# A nanobody against a charged face of a winged helix-turn-helix protein

The nanobody covered a largely polar surface on a winged helix-turn-helix domain-containing protein from a candidate division Zixibacteria bacterium. An acidic loop lay between two helices, and beside it a helix and a strand presented basic side chains. No binding was measured; all structures and effects described here are computational predictions.

Target sequence: MREKIGATAGKIWDTLNDGERVSVSRLPKMVEEKDVIVYQSLGWLAREGKVEYHRKGNGTAVSLVK

Starting nanobody: QVQLVESGGGLVQAGDSLRLSCAASGLTDSTYIMGWFRQAPGREREFVASIDDEDDTTYGTDSVKGRFAISRDNAKNTMYLQMNSLKPEDTAVYYCAAREIGKYGSGYRYWGQGTQVTVSS

Predicted complex (target, then binder):
Amino acid sequence: MREKIGATAGKIWDTLNDGERVSVSRLPKMVEEKDVIVYQSLGWLAREGKVEYHRKGNGTAVSLVK
Amino acid sequence: QVQLVESGGGLVQAGDSLRLSCAASGLTDSTYIMGWFRQAPGREREFVASIDDEDDTTYGTDSVKGRFAISRDNAKNTMYLQMNSLKPEDTAVYYCAAREIGKYGSGYRYWGQGTQVTVSS
């Protein structure tokens, strides 16, 4: 479980590395991982100060901190 | 092999509108996210907007949000960026880009050559 969270955090990093904002709800499909794992991995990245959240209508988008 | 070609750039005055087009060819059975990026001289390339396979759209900054609208026409394999209320700070080369969903770690693999947008005051 923890190894999967760490690996998924890496996939999210690579997904966002071009500087784009991505809807949080789309990340599971983009990294081919279950919602629960992706949200835990986002929590890991957020705790390390690596991601920034943005309001997007009824939802949330995320990008890498530059 | 995927090719992306931008068009619709030009010289306009502040307050004008432009619509950029991105014609895609060589698309596979994969699912793609399409995006617009821009780069002004001496600055890093920045994300402008994206649209995914479910028409979910995302915009890069509050300045762009509300003035620009991304859309697509799947029958023509063409993506659009409608740019309204243009400002001199929007002056840049605009790039169409594409990435495959499910190909983690690849980012945007396919890029057009860019179209110049120049907004004079």
């Amino acid at each position: 479980m923890r190894e999967k969270i760490g690996a998924t955090a890496g996939k999210i990093w690579d997904t966002l590395n071009d500087g784009e904002r991505v809807s949080v709800s789309r990340l599971p499909k983009m990294v081919e991982e279950k919602d629960v794992i992706v949200y835990q991995s986002l929590g890991w990245l957020a705790r390390e100060g690596k991601v920034e959240y943005h309001r997007k209508g009824n939802g949330t988008a995320v990008s890498l901190v530059k | 092999q995927v090719q992306l070609v931008e068009s619709g750039g030009g010289l306009v005055q502040a307050g004008d509108s432009l619509r950029l087009s991105c014609a895609a060819s060589g698309l596979t059975d994969s699912t793609y996210i399409m995006g617009w990026f821009r780069q002004a001289p001496g600055r890093e390339r920045e994300f402008v907007a994206s649209i995914d396979d479910e028409d979910d759209t995302t915009y890069g900054t509050d300045s762009v949000k509300g003035r620009f609208a991304i859309s697509r026409d799947n029958a023509k394999n063409t993506m659009y960026l409608q740019m309204n209320s243009l400002k001199p700070e929007d002056t840049a080369v605009y790039y169409c880009a594409a990435r495959e969903i499910g190909k983690y770690g690849s980012g945007y693999r396919y890029w057009g050559q860019g179209t110049q947008v120049t907004v004079s005051s």

Numbering is sequential along each chain and follows no antibody scheme. Each variant was built on the template, meaning the best design up to that point.

## CDR2 and CDR3 across the charged face

The first variant combined T57P and T58Y in CDR2. The binder's T57 hydrogen-bonded to target K56 through its backbone, while T58 bonded to the same lysine and rested against target R21. With this pair, the predicted result was a loss of binding. No reliable pose emerged, but proline may have distorted the backbone, or tyrosine may have crowded a polar site.

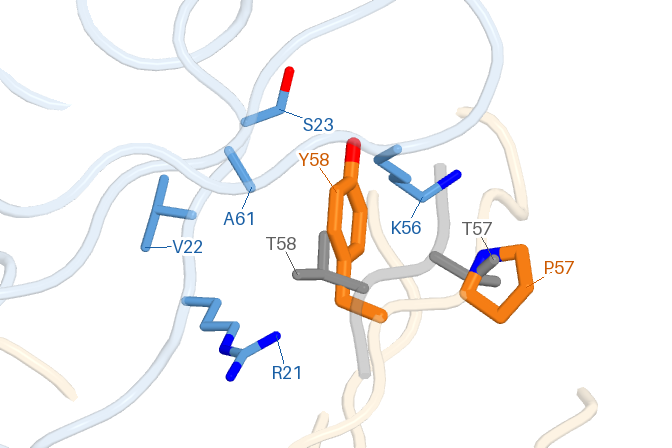
T58Y and T57P, with old side chains in gray, new ones in orange, and target residues including R21, S23 and K56 in blue. In every panel, a dashed line is a polar contact in that particular model; only those that persist from model to model count as bonds in the text.

Next came D52A and T57D. Binder D52 lay against target R26 in a salt bridge, and T57 made the backbone bond to target K56. What this variant did to predicted binding was reduce it sharply. Its placement was uncertain, but alanine cannot pair with arginine, so the missing charge was a plausible cause.

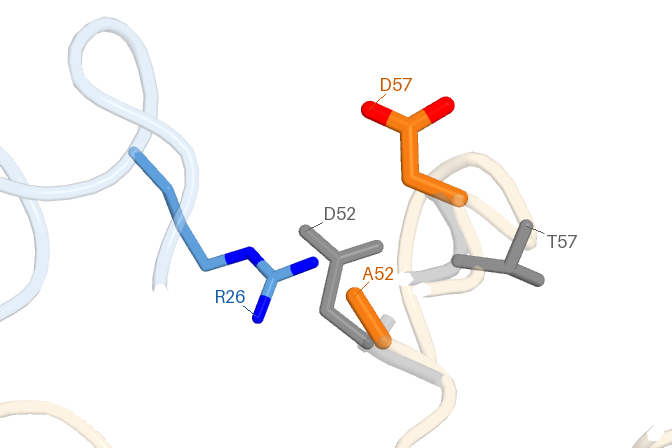
D52A and T57D, shown with target R26.

Y59Q and G102W changed a CDR2 tyrosine that grazed target R21 and a CDR3 glycine that shared a main-chain hydrogen bond with target M30. Relative to the template, predicted binding remained about the same. The pose shifted: Q59 lay against target R21 and bonded to its backbone, and W102 met target R26 and K29. Binder F37 moved from target D18 to N17, while I33 lost target M30 and F47 lost target R21. Gains and losses may have cancelled, and neither substitution was kept.

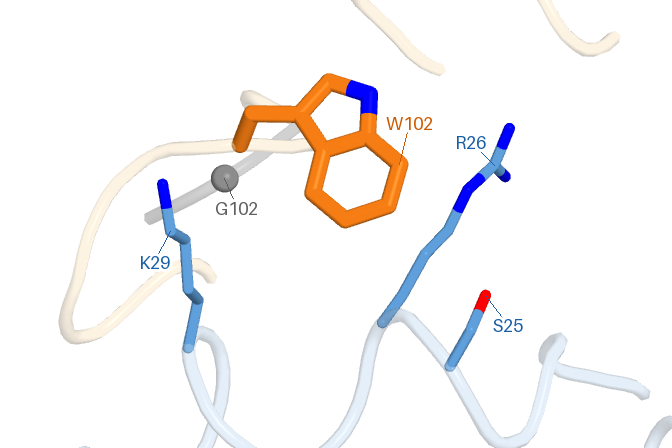
G102W near target S25, R26 and K29, with the old binder laid onto the new pose.

D52G and D53S replaced neighbouring CDR2 aspartates, of which D52 paired with target R26 and D53 with both R26 and K29. Were the binder to take on both, the expected result would be weaker binding. The complex could not be modelled with confidence, but less negative charge facing this basic helix was a likely reason.

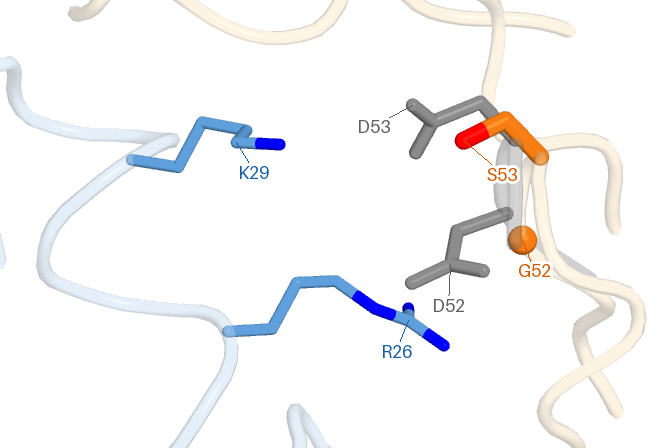
D53S and D52G beside target R26 and K29.

R99N and G102S both fell in CDR3. Binder R99 formed a salt bridge with target E20, bonded to the backbone of T15 and leaned on T15 and M30; binder G102 bonded to the M30 backbone. The effect on computed binding was a large reduction, with no dependable pose. Asparagine lacks arginine's reach and charge, which probably mattered, although serine could also have restricted the loop.

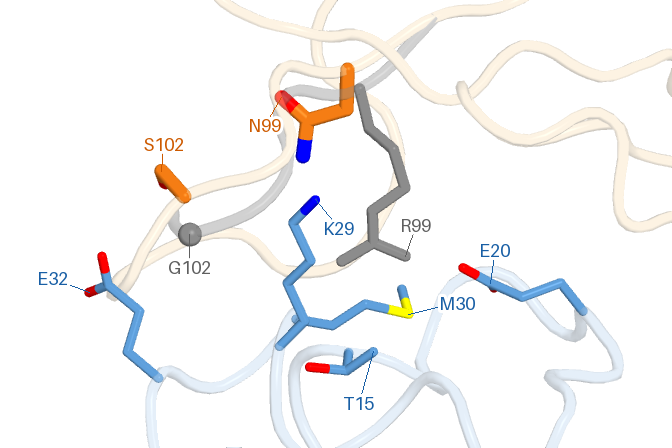
G102S and R99N laid onto the earlier design's pose, near target T15, E20 and M30.

T58N was paired with Y104Q. Binder T58 touched target R21 and bonded to K56, and Y104 in CDR3 lay against target K11. For this pair, predicted binding improved over the template. N58 kept the threonine's contacts and added a hydrogen bond to target S23, whereas Q104 only brushed K11. An amide can both donate and accept hydrogen bonds, which may have suited the site at 58, though the two effects could not be separated. This variant became the template.

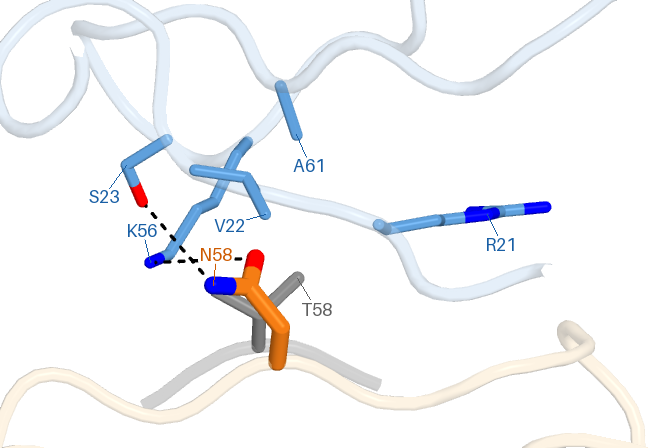
T58N among target R21, S23 and K56.

## Contacts around target S23, K56 and E20

T57N and N58Q altered the binder's backbone contact to target K56 and the new asparagine that touched target R21, S23 and K56. Taking on both led to a predicted loss of binding. N57 preserved the backbone bond. Q58 still met R21 and bonded to S23, but now lay against K56 without a hydrogen bond, suggesting that the extra methylene put the amide out of register.

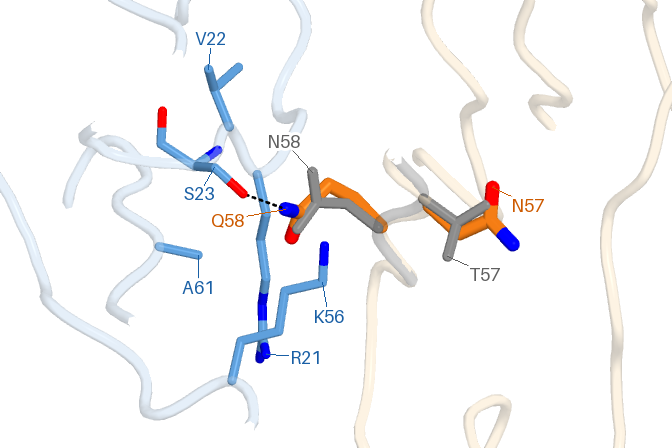
N58Q and T57N with target R21, S23 and K56.

D56S came with R99M. Binder D56 bonded to target S23 and paired with K56, while binder R99 held target E20 and T15. What these substitutions did to modelled binding was weaken it severely, and no pose could be trusted. Methionine retains much of arginine's length, but neither replacement is charged, so lost salt bridges in either loop could have been responsible.

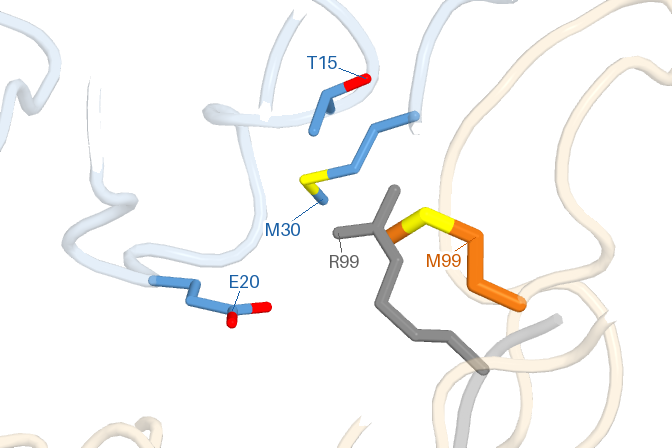
R99M near target T15, E20 and M30.

D56N and G107K changed the same aspartate, partner to target S23 and K56, and a CDR3 glycine that skimmed target D14 and D18. Against the template, predicted binding deteriorated greatly. The geometry was unresolved. Asparagine has nearly the shape of aspartate, which hinted that charge mattered at binder position 56, but a lysine in place of glycine might also have disturbed CDR3.

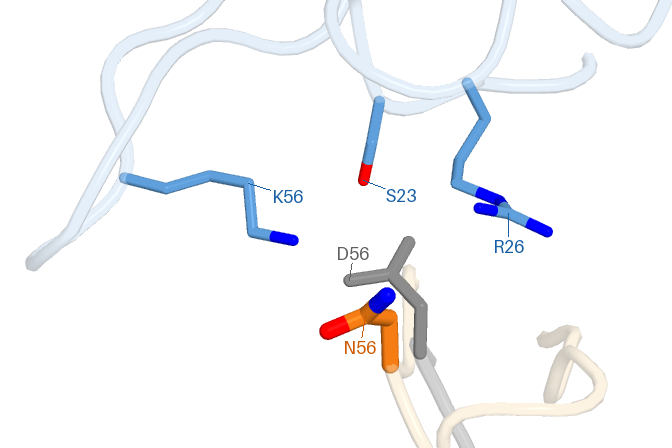
D56N beside target S23, R26 and K56.

D29F and N58S involved a CDR1 aspartate with no persistent target contact and the asparagine bonded to target S23 and K56. Were the binder to adopt them, the computed result would be poorer binding. There was no convincing pose to inspect. Serine may have been too short to link both partners, and an effect of phenylalanine on CDR1 could not be excluded.

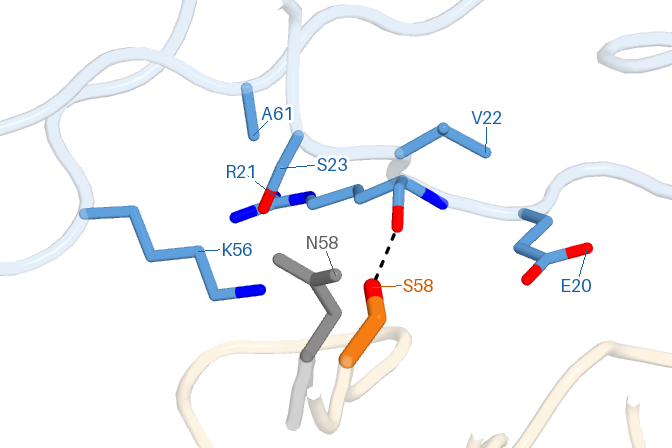
N58S with target R21, S23 and K56.

Y59R and G107P replaced binder residues on the fringe, Y59 lightly touching target R21 and G107 target D14 and D18. What the pair did to predicted binding was lower it. R59 found no stable partner, P107 only grazed target D14, T15 and N17, and binder E54 no longer rested on target R26. Proline may have constrained CDR3, but these small contact changes did not clearly explain the result.

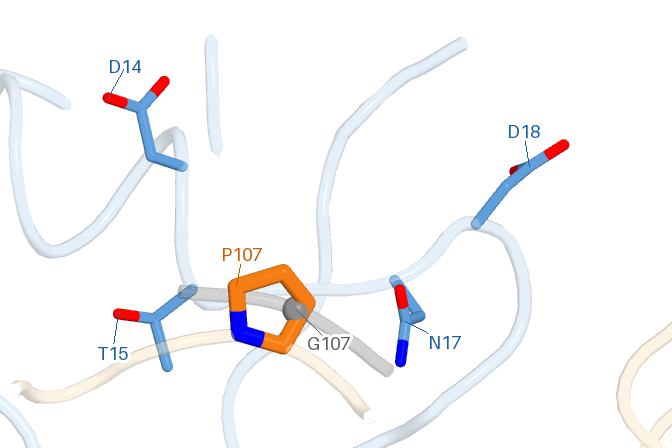
G107P near target D14, T15, N17 and D18.

N58Y and R99S exchanged the binder's asparagine at target S23 and K56 and its arginine at target T15 and E20. Here predicted binding fell far below that of the template, and the nanobody could not be placed reliably. All three variants lacking R99 had now fared very poorly, which implicated the arginine, although each carried a second substitution.

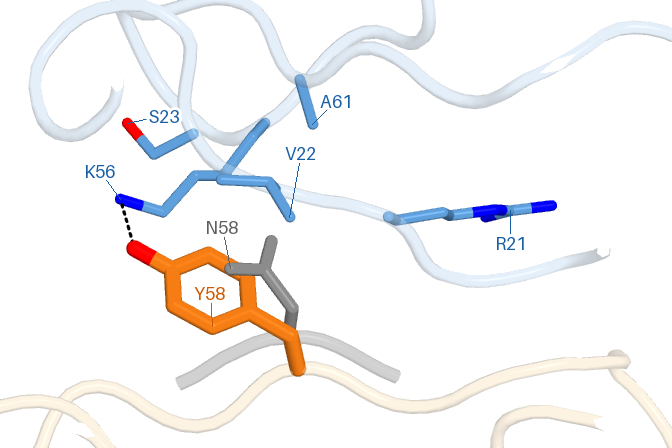
N58Y among target R21, S23, K56 and A61.

## CDR1 and CDR3 by the helix and acidic loop

I33S was combined with Y108R. In CDR1, I33 sat against target M30; in CDR3, Y108 lay on target D18 and E20 and made a backbone hydrogen bond to D18. With these substitutions, the predicted result was an improvement in binding, and both entered the template.

Neither new residue held a steady contact. Elsewhere, binder F37 gained target E20, N58 settled against target K56, and R99 bonded to the backbone of target D14, while I101 and G102 let go of target K29 and M30, respectively. The benefit thus seemed indirect, perhaps from closer seating on the acidic loop or from added positive charge near it.

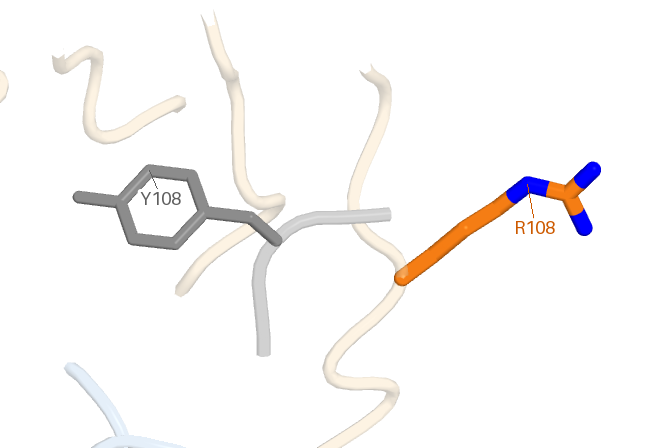
Y108R, with the old binder laid onto the new pose and no target residue close enough to be drawn.

T31S and R109K followed. Binder T31 just reached target K29, and in this template R109 rested on target D18 and formed salt bridges with D18 and E20. What this variant did to expected binding was improve it, so it became the template. K109 kept the salt bridges without the packing, and S31 had no lasting contact. Lysine apparently sufficed for the charge pairing, but the contacts did not account for the gain.

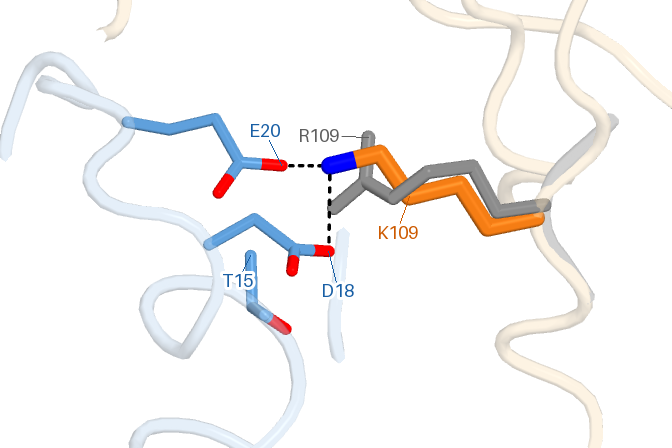
R109K beside target T15, D18 and E20.

## CDR2 against target R21 and R26

E54L and N58F both lay in CDR2. Binder E54 paired with target R26 and K29, while N58 touched target R21 and bonded to S23 and K56. Relative to the template, modelled binding deteriorated steeply. L54 still touched R26, and F58 spread over target R21, S23, K56 and A61, but their polar bonds were gone. Binder D52 also lost its salt bridge to R26, and D56 its contacts with S23 and R26. Hydrophobic packing appeared to be a poor substitute for this polar network.

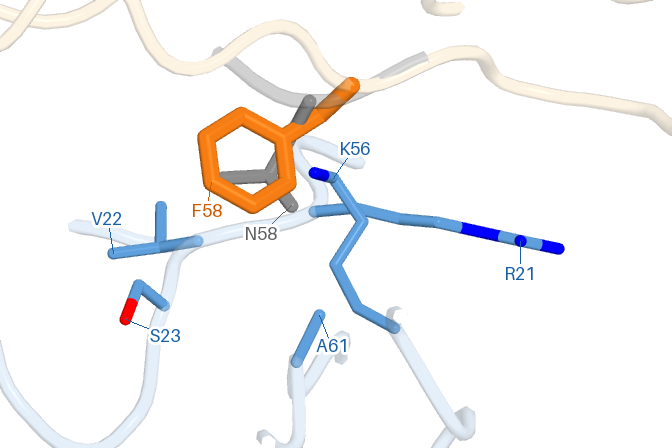
N58F against target R21, S23, K56 and A61.

S50D and N58D put acids in place of a binder serine that brushed target R21 and the asparagine bonded to target S23 and K56. Were the binder to carry both, the predicted result would be a large loss of binding. No trustworthy pose was obtained. Aspartate lacks the amide's hydrogen-bond donor, and the added charges may have repelled target E20 or the acids already in CDR2.

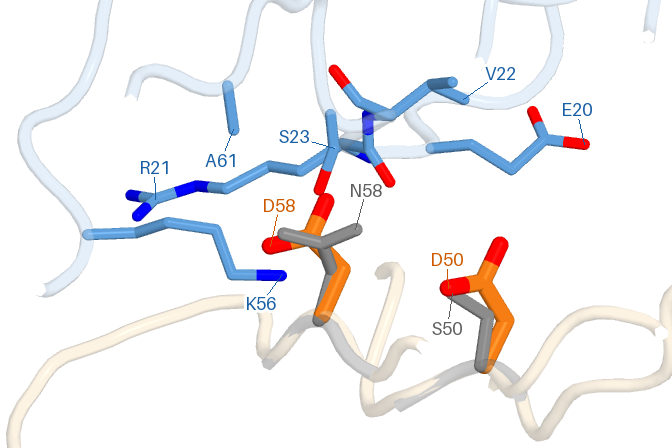
N58D and S50D laid onto the earlier design's pose, near target E20, R21, S23 and K56.

## The interface as a whole

The best design was the template that emerged from T31S and R109K, which also carried T58N, Y104Q, I33S and Y108R. Its predicted binding was far better than that of the starting nanobody, and its interface was modelled with moderate confidence.

Final nanobody: QVQLVESGGGLVQAGDSLRLSCAASGLTDSSYSMGWFRQAPGREREFVASIDDEDDTNYGTDSVKGRFAISRDNAKNTMYLQMNSLKPEDTAVYYCAAREIGKQGSGRKYWGQGTQVTVSS

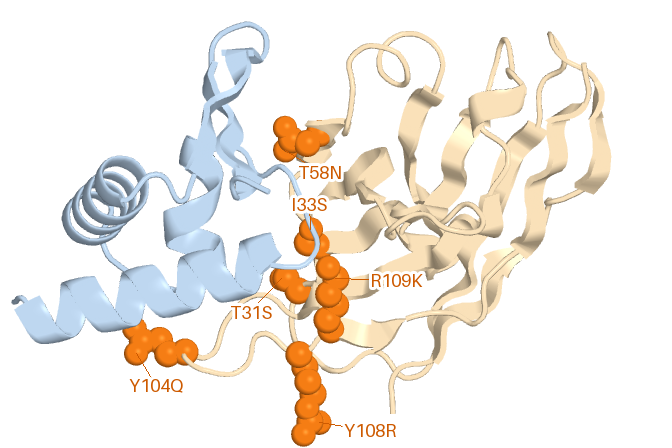
The final complex, with the target in pale blue, the binder in pale orange and side chains that differ from the start as orange spheres.

Because substitutions always came in pairs, preferences at single positions remained inferences. In CDR2, the predictions favored acids at 52, 53 and 54 facing target R26 and K29, and aspartate at 56 with asparagine at 58 facing target S23 and K56. The backbones of binder T57 and G60 added bonds to target K56 and R21, respectively.

Opposite the acidic loop, they favored positive side chains: arginine at 99 for target E20 and the backbone of D14 and T15, and lysine at 109 for target D18 and E20. Framework R45 also paired with D18, and the binder's aromatic F37, F47 and W111 covered the loop. Large hydrophobic residues at 33, 104 and 108 appeared dispensable.

The predictions argued against removing R99, neutralizing the CDR2 acids, adding acids at 50 and 58 together, or placing proline at 57 or 107. They favored charges matched locally to each patch, with a compact, neutral amide at 58 in preference to a shorter, longer or aromatic side chain.